The starting design was a nanobody modelled against helices of an anti-sigma factor antagonist from Pseudomonadota, which it met with all three CDR loops and part of its framework. Throughout, structures and changes in binding came from computation, and none was measured.

Target sequence: MAFSTIVEMNGREAWITLDGELDAGVAGEFRQAIEQVAQHKPEKLVLFASKLQFMASAGLRVLVFAKQHMGREVSIHVVGASGPVLNTLLMSGFDQSVYLQESYP

Starting design: QVQLVESGGGLVQAGGSLRLSCAASGSIGDDYIMGWYRQAPGKQRELVAAITSEGDTIYADSVKGRFTLSRDNAKNTVYLQMNSLKPEDTAVYYCNVIDDQQYWGQGTQVTVSS

Predicted complex (target, then binder):
């Protein structure tokens, strides 16, 4: 399955672009991206999800990791999630733990 | 197929404590999220606390510091220790498991009197 991440630090913000299908086999790449940006102690984590076609429960588990690891003071934003990915976030109630947005800023 | 059995709800005075348990029967995979949601009358169901198969936890801001989620892997059971309970914690509490599907318990009532 194709999946990729692009990591970018933009001032005090960490940006991760998610592209493709996020399942258990590739969740480690997403987790590693989180660990990488957390070292910079950003104020905000922005996950660009407009090209994310699918997200299994493994993606939710990485979001839980991110929230715990980076701490309550770091806001997590999920931008452009749609279709099955948006439904997964809404049905799990994780939309109450991250900020869902159509666009950024 | 997973079945979830909650227990431990009840009536308690403000400031008191309750411990909820949820046992999962059936086959859950190695990759899951298990936890508790709650719904008060007229409100949307909200996540209270959850733990991943890796042991990472998340808590709603409104309960952090008062509620503690723990699990017994040998029994596929999670526990929610609820301390310093407030009337606003009054709700039906639902156990939830997210594997590749999402499973819900029947719910257990928690009522906190002032």
């Amino acid at each position: 399955m194709a999946f990729s991440t692009i990591v970018e630090m933009n001032g005090r913000e960490a940006w991760i672009t998610l592209d493709g299908e996020l399942d258990a086999g590739v969740a480690g790449e997403f987790r590693q991206a989180i660990e990488q940006v957390a070292q910079h102690k950003p104020e905000k984590l922005v996950l660009f999800a407009s090209k994310l076609q699918f997200m299994a429960s493994a993606g939710l588990r990485v979001l839980v990791f991110a929230k715990q690891h980076m701490g309550r003071e770091v806001s997590i934003h999920v931008v452009g999630a749609s279709g099955p990915v948006l439904n997964t976030l809404l049905m799990s109630g994780f939309d109450q733990s991250v900020y869902l947005q159509e666009s950024y800023p | 197929q997973v079945q979830l059995v909650e227990s431990g709800g009840g009536l308690v005075q403000a400031g008191g404590s309750l411990r909820l348990s949820c046992a999962a029967s059936g086959s859950i995979g190695d990759d899951y999220i298990m936890g508790w949601y709650r719904q008060a009358p007229g409100k949307q169901r909200e996540l209270v606390a959850a733990i991943t198969s890796e042991g990472d936890t998340i808590y709603a801001d409104s309960v952090k510091g008062r509620f503690t989620l723990s699990r017994d892997n040998a029994k596929n059971t999670v526990y929610l220790q609820m301390n310093s309970l407030k009337p606003e914690d009054t709700a039906v509490y639902y156990c939830n498991v997210i594997d590749d599907q999402q499973y819900w318990g029947q719910g257990t009532q928690v009522t906190v009197s002032s």

With residues numbered sequentially along each chain, not by an antibody scheme, the binder's Ile33, Thr52 and Ile58 lay along the target helix bearing Leu60, Arg61, Val64 and Lys67. Acidic residues surrounded them: binder Asp31 and Glu54 paired with target Arg61, and binder Asp56 with target Arg31. The binder's framework and CDR3 made hydrogen bonds around target Met91, Ser92 and Gln96, and CDR3 also reached target Ser57. This design served as the first running best.

By prediction, p.Gln101Asn was a non-event for binding. Neither the glutamine nor the shorter asparagine at this CDR3 position kept steady contact with the target, so there was probably little to gain or lose. The starting design remained the running best.

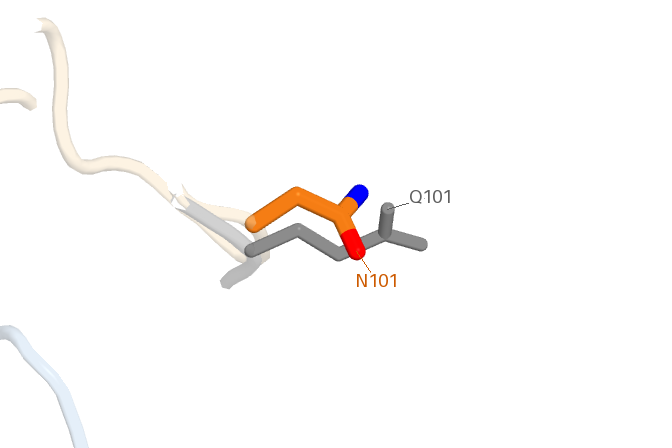
The p.Gln101Asn site, with no target residue near enough to draw; close-ups show the old side chain in gray, the new in orange and target residues in blue. Only one of the repeated predictions is pictured each time, with dashes for its possible hydrogen bonds; only those that persist from model to model count as bonds in the text.

The p.Ser53Asp variant was assessed next, and its predicted binding was weaker than that of the running best. Ser53 in CDR2 had only grazed target Arg61, whereas aspartate formed a salt bridge with it. Meanwhile, binder Glu54 took over the pairing with target Arg31 from binder Asp56. Another carboxylate in an already acidic loop may have reshuffled partners and added repulsion, and the mutation was dropped.

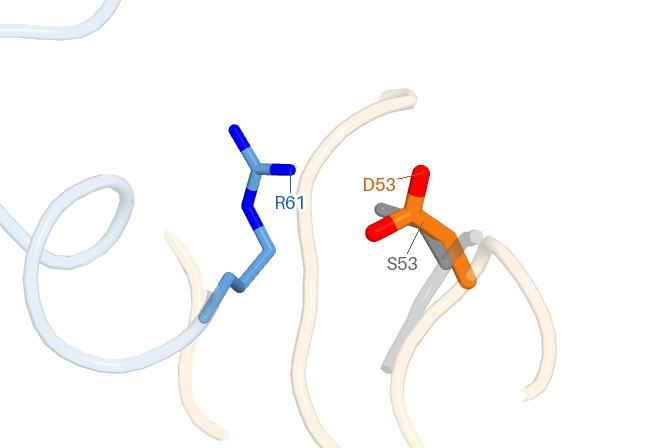
The p.Ser53Asp site beside target Arg61.

The p.Tyr32Phe + p.Thr52Ser + p.Ile58Phe variant's predicted affinity for the target decreased sharply. Tyr32 in CDR1 had been peripheral, but in CDR2, Thr52 had rested against target Arg61 and Val64, and Ile58 against Val64 and Lys67. The variant could not be placed reliably on the target, so blame could not be apportioned, and it was discarded.

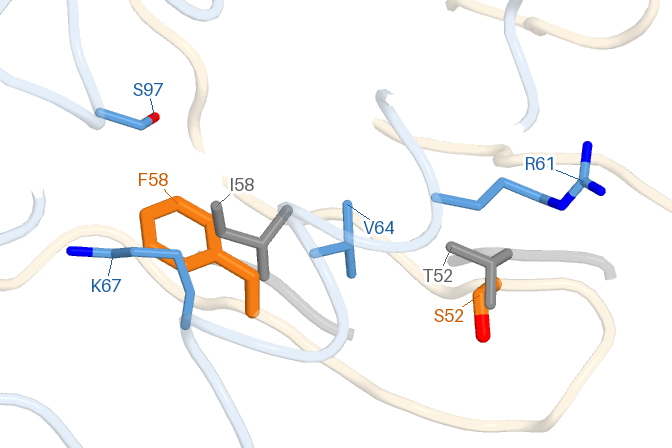
The p.Ile58Phe and p.Thr52Ser sites with target Arg61, Val64, Lys67 and Ser97.

Carrying p.Asp56Glu, the binder was, relative to the running best, greatly impaired in predicted binding. Glutamate kept this CDR2 position's salt bridge to target Arg31 and its contact with Phe65, but merely leaned on Gln68, to which aspartate had hydrogen-bonded. Binder Thr57 also lost a hydrogen bond to target Gln68, and binder Leu47 its backbone bond to target Gln96. Accommodating the same charge on a longer arm may have shifted the binder. Aspartate stayed.

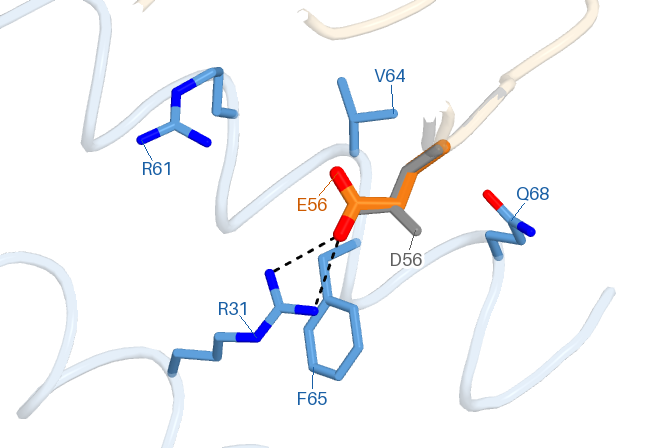
The p.Asp56Glu site with target Arg31, Phe65 and Gln68.

The binder was then changed by p.Tyr32Phe alone, with no net effect on computed binding. Both rings only brushed target Arg61, so the hydroxyl appeared dispensable. The result pointed suspicion for the earlier triple mutant toward positions 52 and 58, without separating them. Tyrosine was retained.

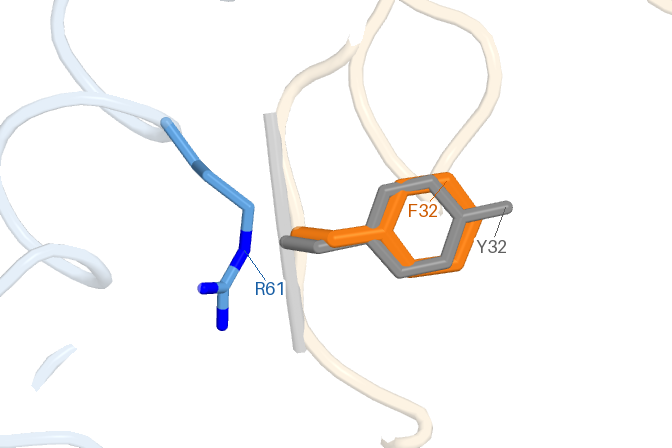
The p.Tyr32Phe site near target Arg61.

Introducing p.Ile98Tyr was predicted to leave binding intact. Isoleucine in CDR3 had touched target Ser92, while tyrosine lay against Ser57, Leu60 and Thr88 instead. Hydrogen bonding to target Ser57 passed from binder Asp99 to Asp100. The loop seemed to have traded one arrangement for an equivalent one, and the running best stood.

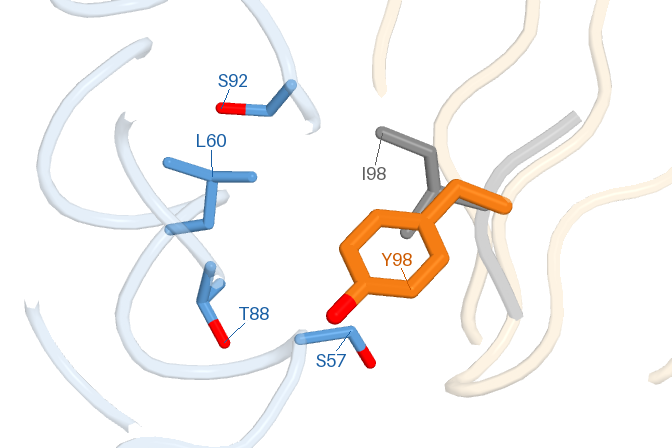
The p.Ile98Tyr site with target Ser57, Leu60, Thr88 and Ser92.

In the modelling, p.Asp31Gly + p.Asp56Asn + p.Thr57Ile was a gain for binding. Glycine in CDR1 gave up the salt bridge to target Arg61. In CDR2, Asn56 gave up the one to target Arg31, but kept its contacts with Phe65 and Gln68 and added Val64. Binder Ile57 retained the backbone hydrogen bond to target Gln68, though not threonine's additional bond. Exposed salt bridges often barely repay the cost of shedding water, which may explain why these were expendable, but no single mutation could be credited. This design became the running best.

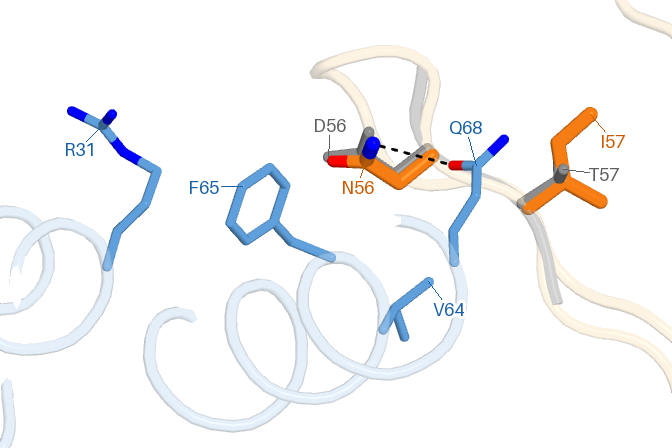
The p.Asp56Asn and p.Thr57Ile sites with target Arg31, Val64, Phe65 and Gln68.

For the p.Ser53Arg + p.Glu54Asp + p.Ile58Leu variant, predicted binding was far weaker than that of the running best. These CDR2 mutations put a positive charge near target Arg61, shortened the acid that paired with it, and reshaped the side chain over target Val64 and Lys67. No trustworthy arrangement of the complex emerged to show which mattered, and the set was abandoned.

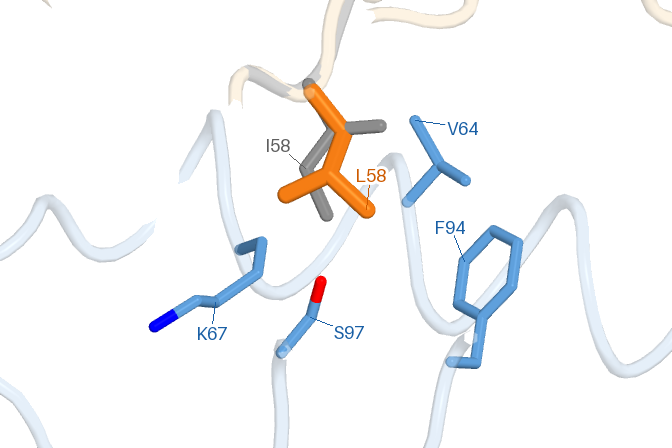
The p.Ile58Leu site, with the variant laid onto the earlier design's pose, beside target Val64, Lys67, Phe94 and Ser97.

The p.Ile58Leu variant's computed affinity for the target increased. Leucine kept isoleucine's contacts with target Val64 and Lys67 and also reached Phe94. The two side chains are the same size, but leucine branches farther from the backbone, which apparently suited this hydrophobic patch. The preceding loss therefore probably involved the mutations at 53 or 54. Leu58 joined the running best.

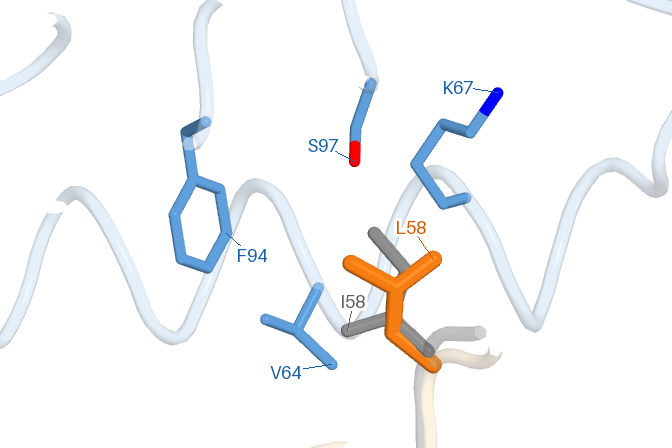
The p.Ile58Leu site with target Val64, Lys67, Phe94 and Ser97.

With p.Thr52Leu, the binder was severely impaired in predicted binding compared with the running best. Threonine in CDR2 had nestled against target Arg61 and Val64, and with leucine the binder's placement became uncertain. The space may have been too tight for a larger side chain, or the loop may have needed the hydroxyl. Threonine stayed.

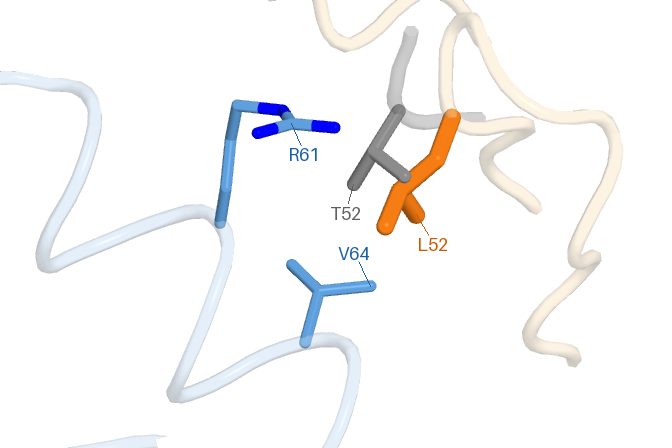
The p.Thr52Leu site with target Arg61 and Val64.

The next mutation was p.Ile33Val, and what followed for predicted binding was impairment. Isoleucine in CDR1 had spanned target Leu60 and Arg61, but valine, a carbon shorter, reached only Arg61. Binder Ile98 picked up contacts with target Leu60 and Ser92, apparently without making good the loss. Ile33 was kept.

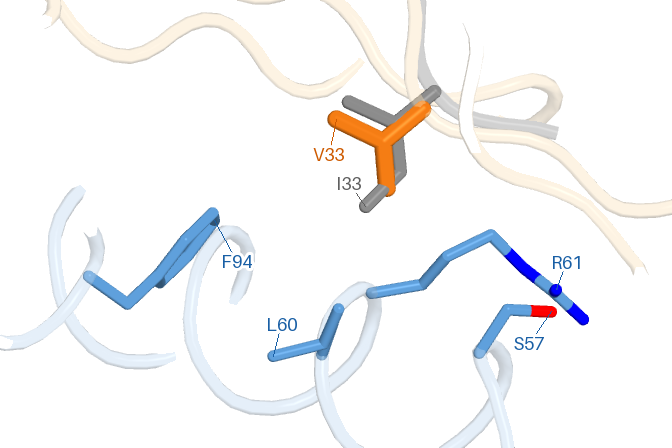
The p.Ile33Val site with target Ser57, Leu60, Arg61 and Phe94.

Introducing p.Asn56Trp was predicted to raise binding to the target. Tryptophan gave up asparagine's contact with target Val64 and hydrogen bond to Gln68, and lay against Arg31, Arg61 and Phe65. In the framework, binder Leu47 gained contact with target Phe94. An indole can stack against both arginines and aromatic rings, so a broad, flat surface probably served here better than a small polar group. Since glutamate had fared badly, reach alone was unlikely to be the explanation. This design became the running best.

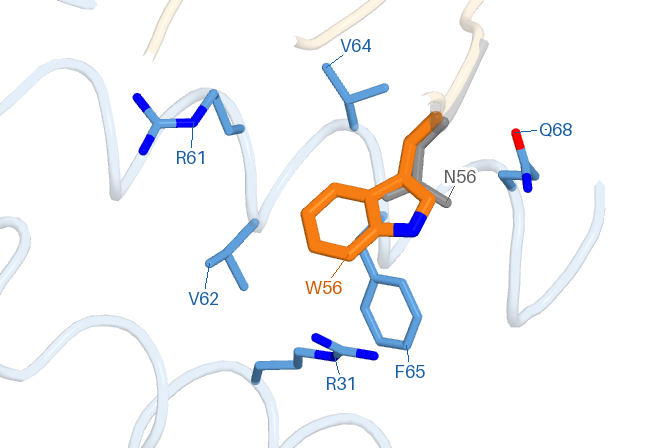
The p.Asn56Trp site with target Arg31, Arg61, Phe65 and Gln68.

By prediction, p.Glu54Asp + p.Ile57Thr + p.Leu58Ile was a heavy loss for binding. It shortened the CDR2 acid paired with target Arg61 and reversed two accepted mutations, including the leucine that now touched target Val64, Lys67, Phe94 and Ser97. The complex could not be modelled with confidence. Asp54 had now appeared in two large losses, which made it suspect, although it was never tested alone. The running best was unchanged.

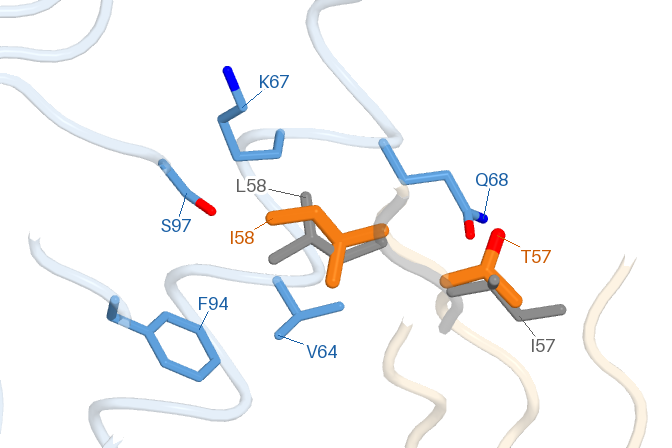
The p.Leu58Ile and p.Ile57Thr sites, with the variant laid onto the earlier design's pose, beside target Val64, Lys67, Gln68 and Phe94.

When the p.Tyr32Trp variant was assessed, its predicted binding was on par with that of the running best. Like tyrosine and phenylalanine before it, tryptophan only skimmed target Arg61. Extra aromatic surface seemed to bring nothing at this edge of the interface, and it was not adopted.

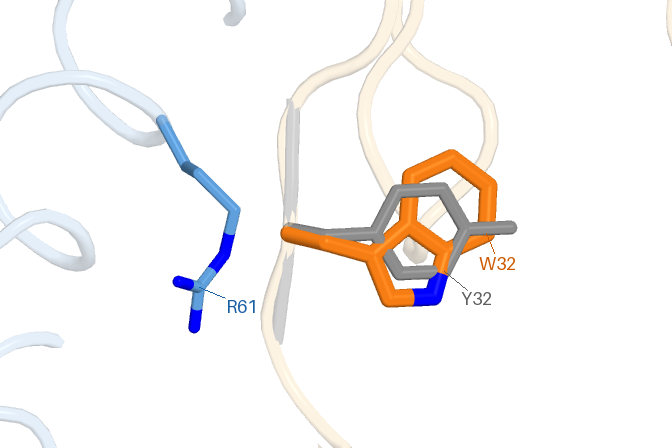
The p.Tyr32Trp site near target Arg61.

The p.Gly31Ile + p.Tyr32Asn + p.Leu58Ala variant's predicted affinity decreased steeply. The two CDR1 positions had scarcely met the target, whereas alanine removed most of the side chain that covered target Val64 and Phe94. That truncation was a plausible cause, but with no dependable model of the complex, a disturbed CDR1 could not be excluded. None of the three was carried forward.

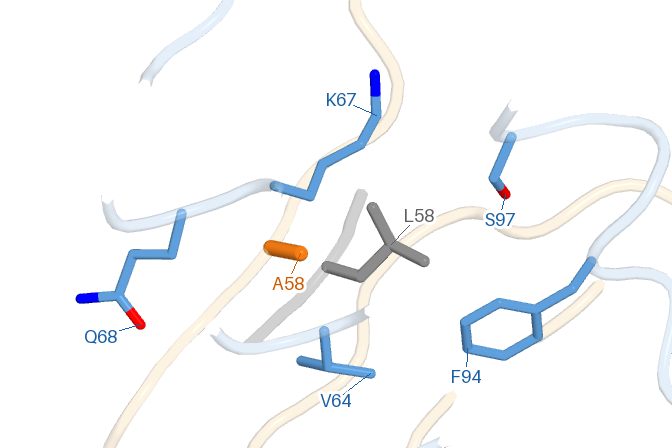
The p.Leu58Ala site with target Val64, Lys67, Phe94 and Ser97.

Carrying p.Leu58Thr, the binder was impaired in modelled binding relative to the running best. Threonine still touched target Val64 but lost Lys67, Phe94 and Ser97. Shorter and more polar, it seemed unable to cover the patch, consistent with leucine's earlier advantage over isoleucine. Leucine remained.

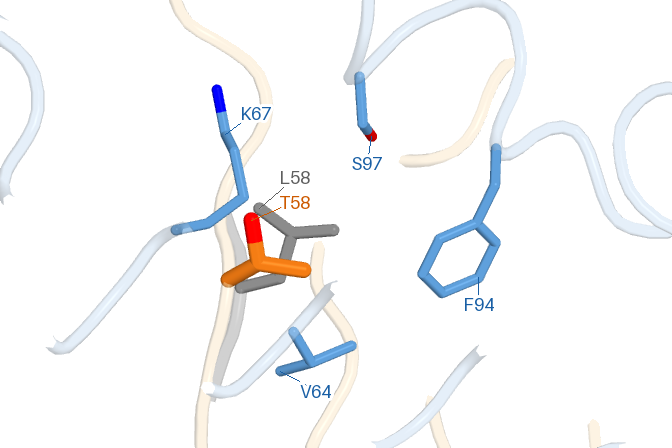
The p.Leu58Thr site with target Val64, Lys67, Phe94 and Ser97.

The binder was changed by p.Ile33Val again, now in the presence of Trp56, and the predicted consequence was impairment. Ile33 had by then been touching target Phe94 as well as Leu60 and Arg61, and valine kept only Arg61. Binder Ile98 again met target Leu60. The same result in two backgrounds suggested that isoleucine's reach mattered, and it was kept.

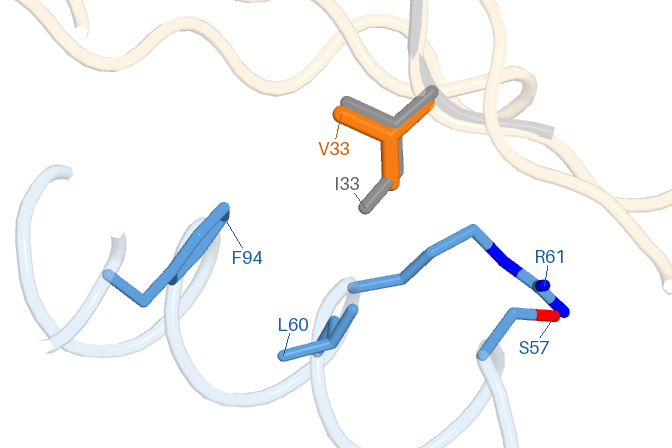
The p.Ile33Val site with target Ser57, Leu60, Arg61 and Phe94.

Introducing p.Gln102Tyr was expected to leave binding intact. Glutamine in CDR3 had hydrogen-bonded to the backbone of target Met91, whereas tyrosine rested against Met91 and Ser92. The added packing apparently offset the lost bond and no more, so glutamine stayed.

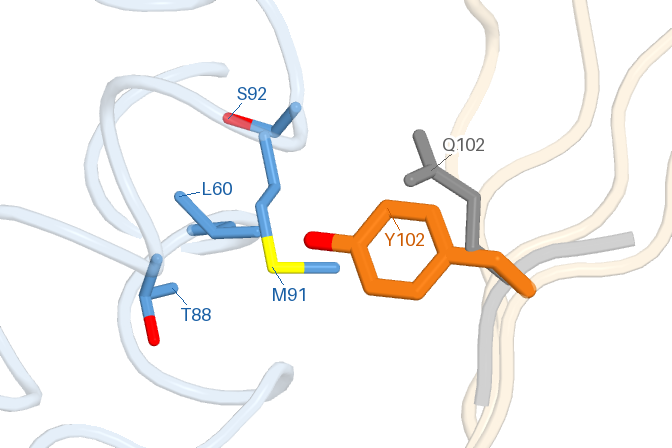
The p.Gln102Tyr site with target Leu60, Thr88, Met91 and Ser92.

The best design overall carried p.Asp31Gly + p.Asp56Trp + p.Thr57Ile + p.Ile58Leu. It was predicted to bind far better than the starting design, and its interface was modelled with confidence.

Final design: QVQLVESGGGLVQAGGSLRLSCAASGSIGDGYIMGWYRQAPGKQRELVAAITSEGWILYADSVKGRFTLSRDNAKNTVYLQMNSLKPEDTAVYYCNVIDDQQYWGQGTQVTVSS

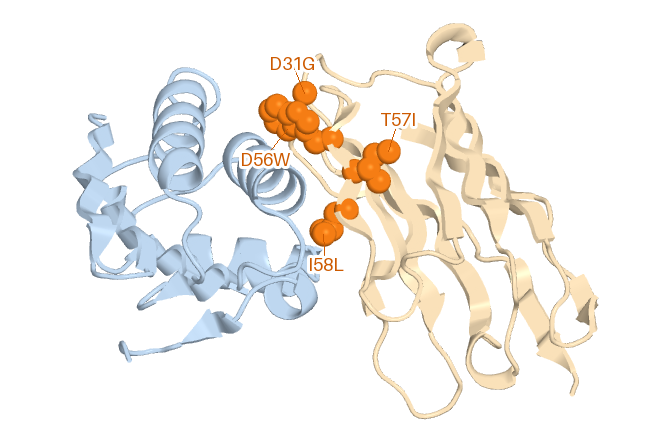
The whole final complex, with the target in pale blue, the binder in pale orange and side chains that differ from the start as orange spheres.

The predictions favored a binder that covered the target's Leu60, Val64, Phe65 and Phe94 with well-fitted nonpolar side chains. On the binder, that meant isoleucine at 33 to reach Leu60 and Phe94, leucine at 58 to span Val64, Lys67 and Phe94, and tryptophan at 56 against Phe65 and the neighboring arginines. Compact Thr52 and the salt bridge from Glu54 to target Arg61 completed this center, although the case for Glu54 rested on combined mutations.

Around it, hydrogen bonds persisted from binder Tyr37 to target Ser92, and from the backbones of binder Arg45 and Leu47 to target Gln96, binder Ile57 to target Gln68, and binder Asp99 to target Ser57. The binder tolerated aromatic swaps at 32 and the CDR3 mutations at 98, 101 and 102 without predicted benefit. The predictions argued against shortening the side chains at 33 or 58, placing leucine at 52, or introducing aspartate at 53 or glutamate at 56. Despite the target's arginines, they favored close-fitting surface over additional negative charge.